Q: What is the target, and how does the starting design sit on it?

A: The target is plastocyanin: MIAGADDGVASVMRFIEPKVVIHVGESVSFVNNGMGEPHTVTFGAEPANPFPPLGDPTNYTGGQLNSGILPPGVTFTVTFNKAGVYDYICALHDYFGMVGKVVVKD

The starting design is an 87-residue minibinder: RRVYVFLFGGGGGNVVVDEDEDDEEVAEKFARYARRLSPEELENLLNTLIKEGFSKKLIRALAELVRRDPELAEKYREVFERFLEEQ

In silico complex, binder last:
Amino acid sequence: MIAGADDGVASVMRFIEPKVVIHVGESVSFVNNGMGEPHTVTFGAEPANPFPPLGDPTNYTGGQLNSGILPPGVTFTVTFNKAGVYDYICALHDYFGMVGKVVVKD
Amino acid sequence: RRVYVFLFGGGGGNVVVDEDEDDEEVAEKFARYARRLSPEELENLLNTLIKEGFSKKLIRALAELVRRDPELAEKYREVFERFLEEQ
Repeated sequence: MIAGADDGVASVMRFIEPKVVIHVGESVSFVNNGMGEPHTVTFGAEPANPFPPLGDPTNYTGGQLNSGILPPGVTFTVTFNKAGVYDYICALHDYFGMVGKVVVKD
Repeated sequence: RRVYVFLFGGGGGNVVVDEDEDDEEVAEKFARYARRLSPEELENLLNTLIKEGFSKKLIRALAELVRRDPELAEKYREVFERFLEEQ
């Protein structure tokens, strides 16, 4: 068995942390369904100011990406065009452990 | 292919939905979360599901699962009636 086998682990581990597995060229839509608090979806280095958008979500290959402030009911869609493992946070609520992971396979 | 990550307020966790999943599987995910939602939050979820193109079959399946718990059924009855009128 090869260390780091991820397909079966990702499926089994869904209930522990949100983990998304997609292929290159596919997208994840983040939907803020809360009624009160705004959120960000932030990949890569956390910006000093989380309020403005940063980066290009239509062609994400790594690096900094920030949705900016997502009000309730607003959707932020990211298209992943490079294989890799991309951790994201809510830059406003990272002390809650609001984190997730997108695994992009070839 | 598109995967949805529904972010619920107050750090209450995420629900991950693959657009290719069965309506019943998706309904079960949201049913487990439904106890944490107010009627208004549930209405917003249902509006979002319709806006994103999810089937009313999903909403019917969710209503059936919620109806198994009489307390939740009464709490959300008016919301589901509004979205599922057959008239």

The binder's first strand pairs with a target strand, making backbone hydrogen bonds from S27 to N33. Its second strand lies by target P18 and V20, while its second helix covers target V31, N33 and M35. All structures and binding changes here are computed by a model, not measured.

Q: What does N44->M do in the binder's second helix?

A: It is predicted to strengthen binding. The asparagine only grazes target N33 and M35, whereas methionine rests against both and reaches P72 and G73. The longer, nonpolar side chain probably fills space between these loops. This design becomes the template, the base for further substitutions.

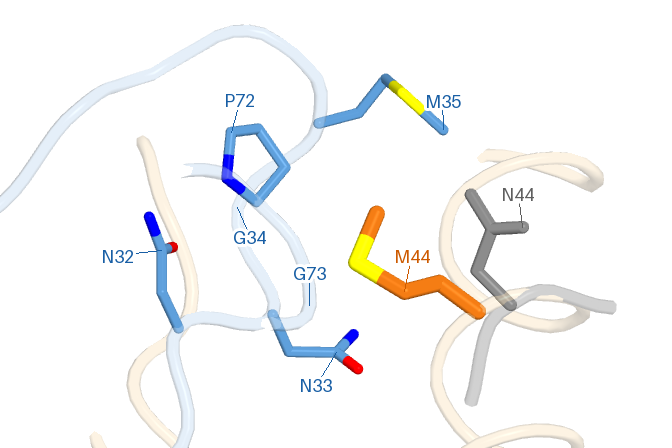
N44->M near target N33, M35, P72 and G73, with the old side chain gray, the new one orange and target residues blue. Each close-up shows one of several predicted models, with close polar atoms joined by dashes; the description keeps to bonds found in a majority of the models.

Q: And E41->Q, in the same helix?

A: Predicted binding is weaker. Either residue lies against target M35 and hydrogen-bonds through its backbone to N33. The charge is gone, but the contacts do not explain the decline. The template keeps E41.

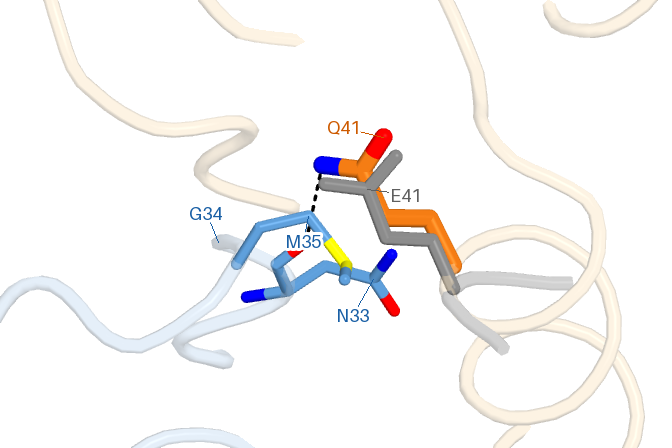
E41->Q beside target N33, G34 and M35.

Q: What about V3->E/F8->L, on the first strand?

A: Predicted affinity falls sharply, and the model cannot place the binder reliably. In the template, V3 nestles against target V20 and I22, and F8 against N33. A charge on that greasy patch could be costly, as could losing the ring, but the two effects cannot be separated.

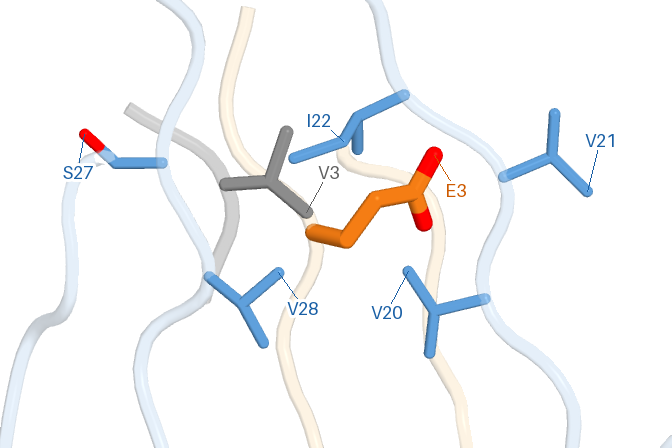
V3->E near target V20, I22 and V28.

Q: How does V15->A fare, on the second strand?

A: Predicted binding is much weaker, with no dependable binding arrangement. Binder V15 has no consistent contact with the target, so it may matter by supporting the binder's own sheet, which valine suits better than alanine.

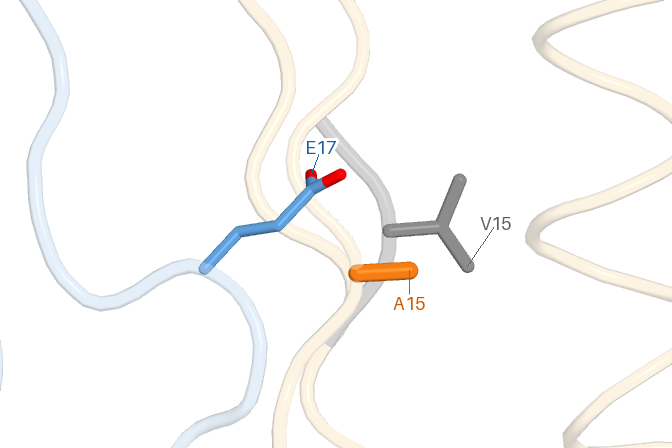
V15->A with target E17 nearby.

Q: What happens with V5->I/N14->R?

A: Predicted affinity rises. Binder I5 keeps the backbone bonds to target S29 and V31, and extends its side-chain contact from F30 to V20, V28 and Y88, plausibly filling a hydrophobic recess. At binder position 14, asparagine lies against target F15, while arginine stretches along P18 and M98 and hydrogen-bonds to the V99 backbone. Either could contribute, and both enter the template.

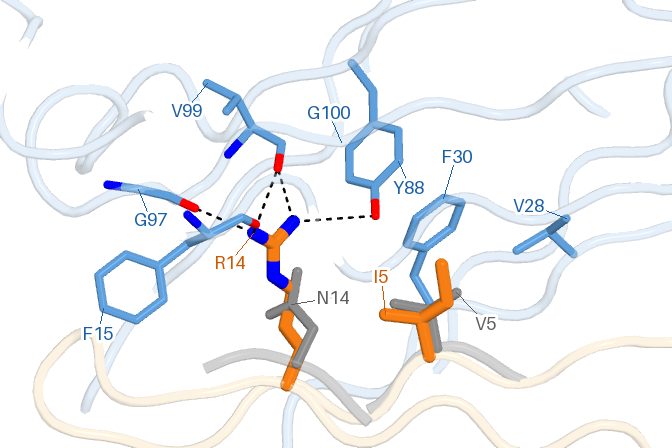
V5->I/N14->R among target F15, V28, F30, Y88 and V99.

Q: What comes of E41->M/E52->H?

A: The pair is predicted to weaken binding greatly. M41 still touches target M35, but lacks the hydrogen bonds that E41 makes in this template to N33 and the M35 backbone. Binder position 52 only brushes target T75 either way. The lost bonds are a plausible cause, though the histidine may share the blame.

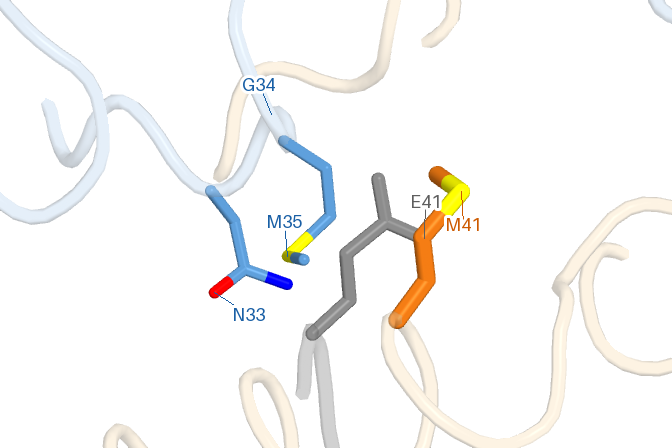
E41->M beside target N33, G34 and M35.

Q: And the neighbouring E40->Q?

A: Predicted binding is essentially unchanged. Both side chains lean on target M35, which suggests that this contact does not need the charge. E40 stays.

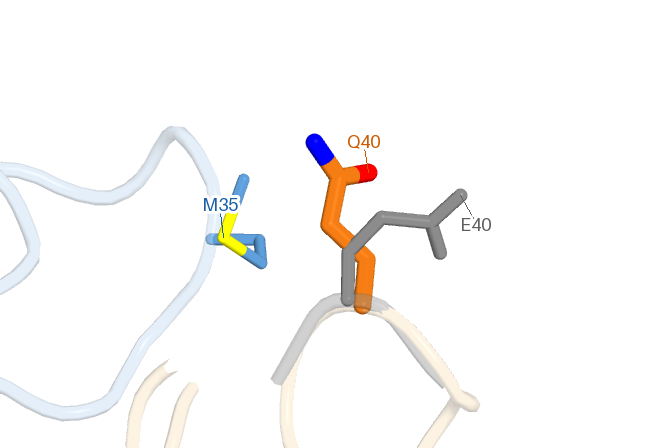
E40->Q next to target M35.

Q: What is the effect of R14->S/L45->I?

A: Predicted affinity falls. The short serine gives up arginine's contacts with target P18, M98 and V99, and only skims F15 and E17. Binder I45 touches target N33 but lacks the backbone hydrogen bond that L45 makes to it. Either loss could matter.

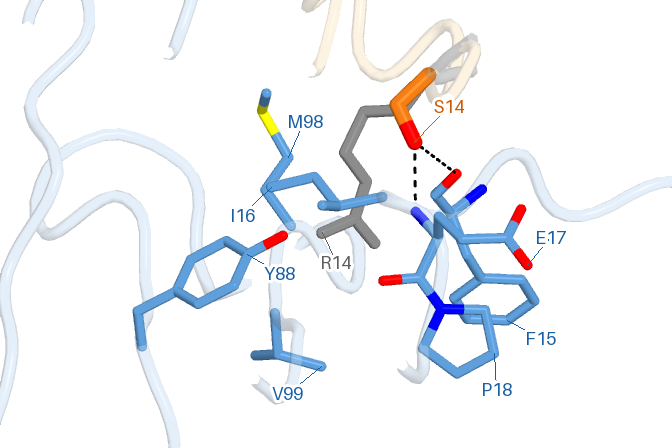
R14->S near target F15, E17, P18, M98 and V99.

Q: How about G11->M/R14->V?

A: Predicted affinity holds about level, and the template stays. Binder V14 retains contact with target P18 but not M98 or V99. In the binder's loop, G11 hardly reaches target F96, while M11 settles against V12. That new contact may offset a loss, or arginine's reach may be dispensable.

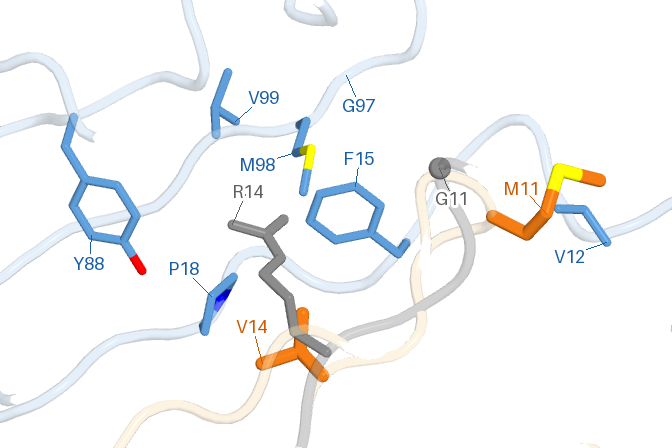
G11->M/R14->V near target V12, P18, M98 and V99.

Q: What does F6->Y/F8->Y do?

A: Predicted binding is far weaker, and no trustworthy complex emerges. In the template, these binder rings rest on target V31 and N33. Each tyrosine adds a hydroxyl that needs room and a hydrogen-bond partner, which one or both sites may fail to provide.

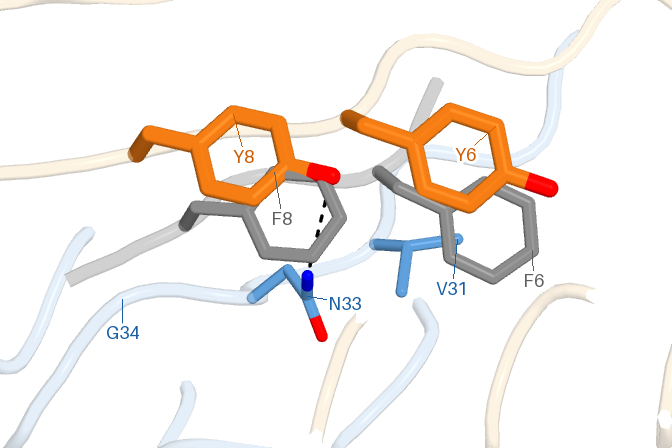
F6->Y/F8->Y by target V31, N33 and G34.

Q: What about L7->N/E41->Q?

A: Together they are predicted to strengthen binding. Binder N7 trades leucine's side-chain contacts with target V31 and H39 for M98, and its backbone now bonds to G34 as well as V31 and N33, extending the strand pairing. Q41 hydrogen-bonds to the target backbone at N33 instead of M35, and binder M44 loses touch with M35. Since E41->Q alone was unfavorable in an earlier template, N7 is the likelier contributor, although the two may cooperate. Both are carried forward.

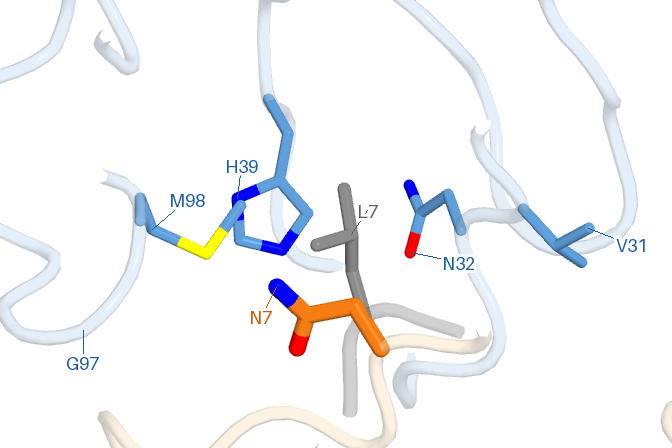
L7->N near target V31, N32, H39 and M98.

Q: And R32->E, in the binder's first helix?

A: Predicted binding is weaker. Neither residue makes lasting contact with the target, so the interface offers no explanation. The charge reversal might disturb the binder's own electrostatics.

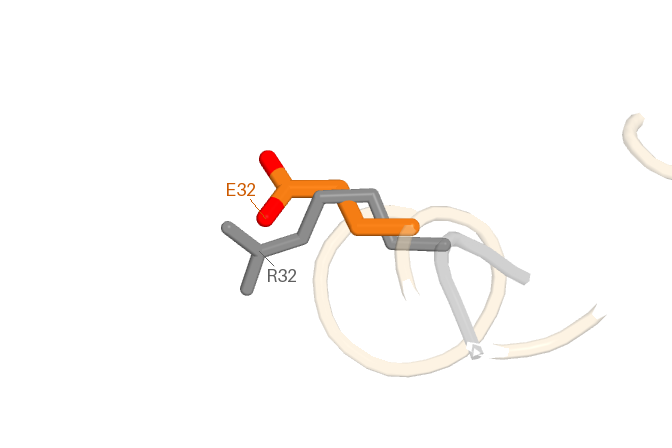
R32->E, with no target residue close enough to be drawn.

Q: How does F8->Y/M44->K turn out?

A: Predicted affinity drops steeply. Binder Y8 touches target M35 as well as N33, but K44 loses methionine's contacts with P72 and G73 and scarcely meets N33. Binder Q41 and L45 also lose their hydrogen bonds to N33. The helix appears less well seated, though neither substitution can be singled out.

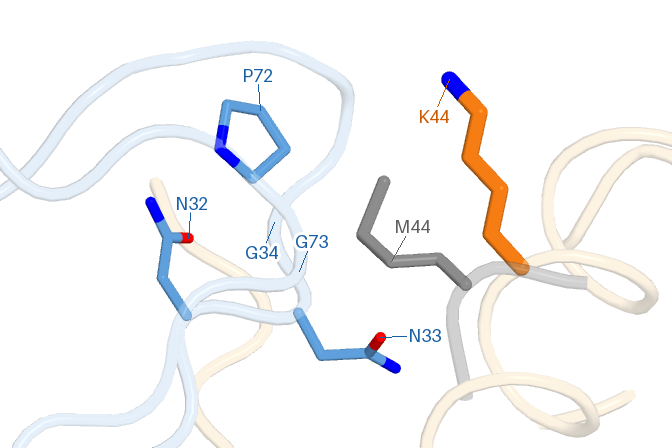
M44->K near target N33, P72 and G73.

Q: What follows from N7->L/G9->S?

A: These are predicted to weaken binding substantially. Binder L7 loses the backbone bond to target G34 and the contact with M98, Q41 loses its bonds to N33, and M44 moves from G73 toward G34. New hydrogen bonds, from binder S9 to the M35 backbone, G10 to E37 and R2 to S29, do not compensate. This fits a role for N7, but replacing the flexible glycine may also hurt.

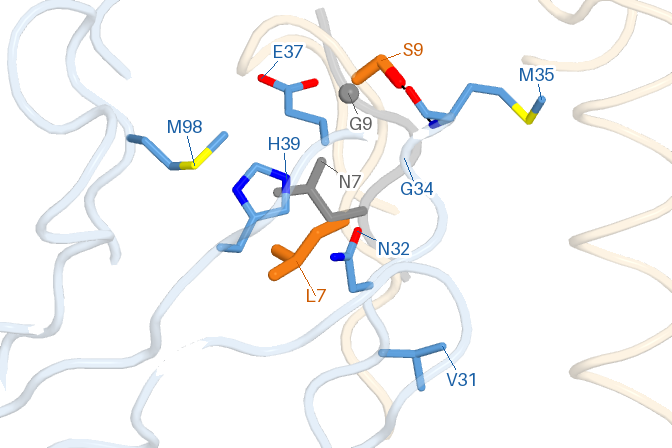
N7->L/G9->S near target V31, G34, M35, E37 and M98.

Q: What does R2->H change?

A: Predicted binding stays much the same. The arginine lies across target S27 and S29, while histidine touches S27 and hydrogen-bonds to S29. These small polar residues seem to accept either partner, and R2 remains.

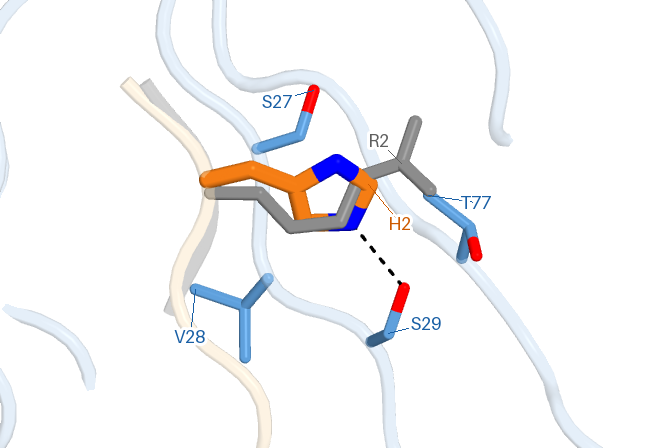
R2->H beside target S27 and S29.

Q: What if M44->N restores the starting residue?

A: Predicted affinity falls. Asparagine no longer reaches target P72 or G73 and makes only glancing contact with N33. This mirrors the first design and supports the idea that methionine fills a gap there, so M44 stays.

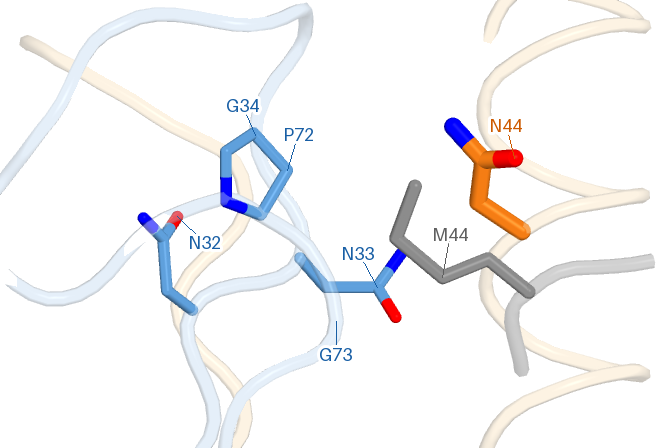
M44->N near target N33, P72 and G73.

Q: And F8->Y by itself?

A: Predicted binding is far weaker. The binder shifts, and Y8 lies among target F30, H39, V41 and M98 instead of on N33. Binder N7 loses its backbone bonds to N33 and G34, and R1 its salt bridge to E26, despite added contacts at binder R2, V3 and N7. The hydroxyl alone seems enough to upset the interface, which may also account for the earlier designs containing Y8.

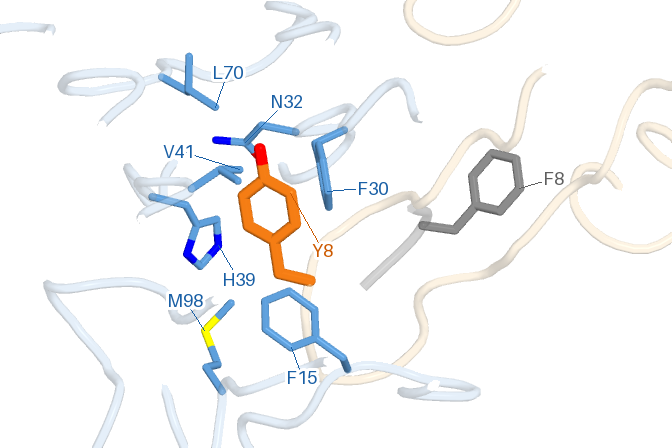
F8->Y near target F30, H39, V41 and M98, with the old binder laid onto the new pose.

Q: What about G12->Y, in the binder's loop?

A: It is predicted to weaken binding severely. The glycine has no regular target contact and tyrosine gains one with P18, so contacts do not explain the result. The turn may need backbone angles that glycine adopts most easily.

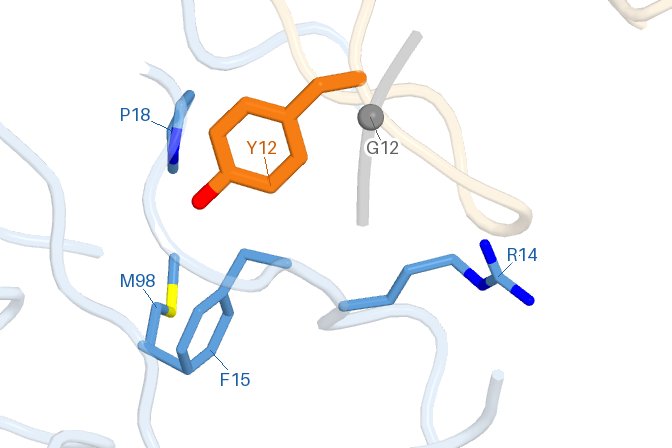
G12->Y near target F15, P18 and M98, with the old binder laid onto the new pose.

Q: Which design comes out best overall?

A: The template carrying V5->I/L7->N/N14->R/E41->Q/N44->M: RRVYIFNFGGGGGRVVVDEDEDDEEVAEKFARYARRLSPEQLEMLLNTLIKEGFSKKLIRALAELVRRDPELAEKYREVFERFLEEQ

Its predicted binding is far stronger than the starting design's, and the model is confident in the interface. In this complex, binder R14 lies on target P18 and hydrogen-bonds to Y88 and the backbone of G97 and V99.

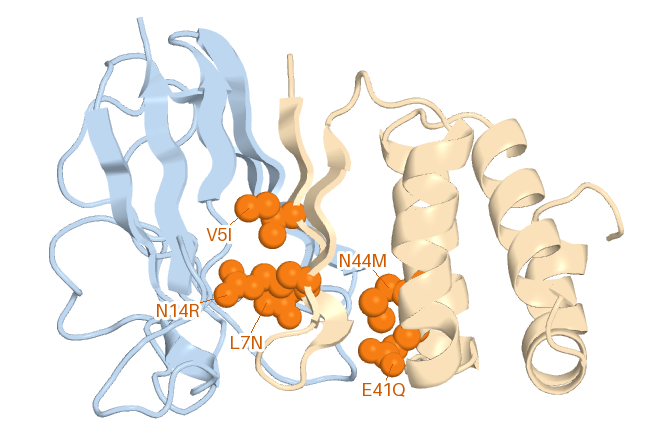
The whole final complex, with the target pale blue, the binder pale orange and side chains that differ from the start as orange spheres.

Q: What does this target want from a binder?

A: The predictions favor a strand paired along target S27 to G34, with nonpolar side chains at binder positions 3 and 5 facing V20, V28 and F30. They favor phenylalanine at binder position 8 against target N33, and methionine at 44 reaching P72 and G73. Asparagine at binder position 7 with glutamine at 41 works as a pair around target N33 and G34. Arginine at binder position 14 reaches the target's backbone, though valine does about as well when accompanied by M11. Binder positions 2 and 40 tolerate the polar alternatives tried.

The clearest things to avoid in the binder are tyrosine at 8 or 12, alanine at 15, glutamate at 32 and asparagine at 44. Glutamate at 3, methionine at 41 and lysine at 44 are suspect, but appear only in pairs. Added contacts do not guarantee stronger predicted binding, and residues that hardly meet the target can still matter, perhaps by holding the binder in shape.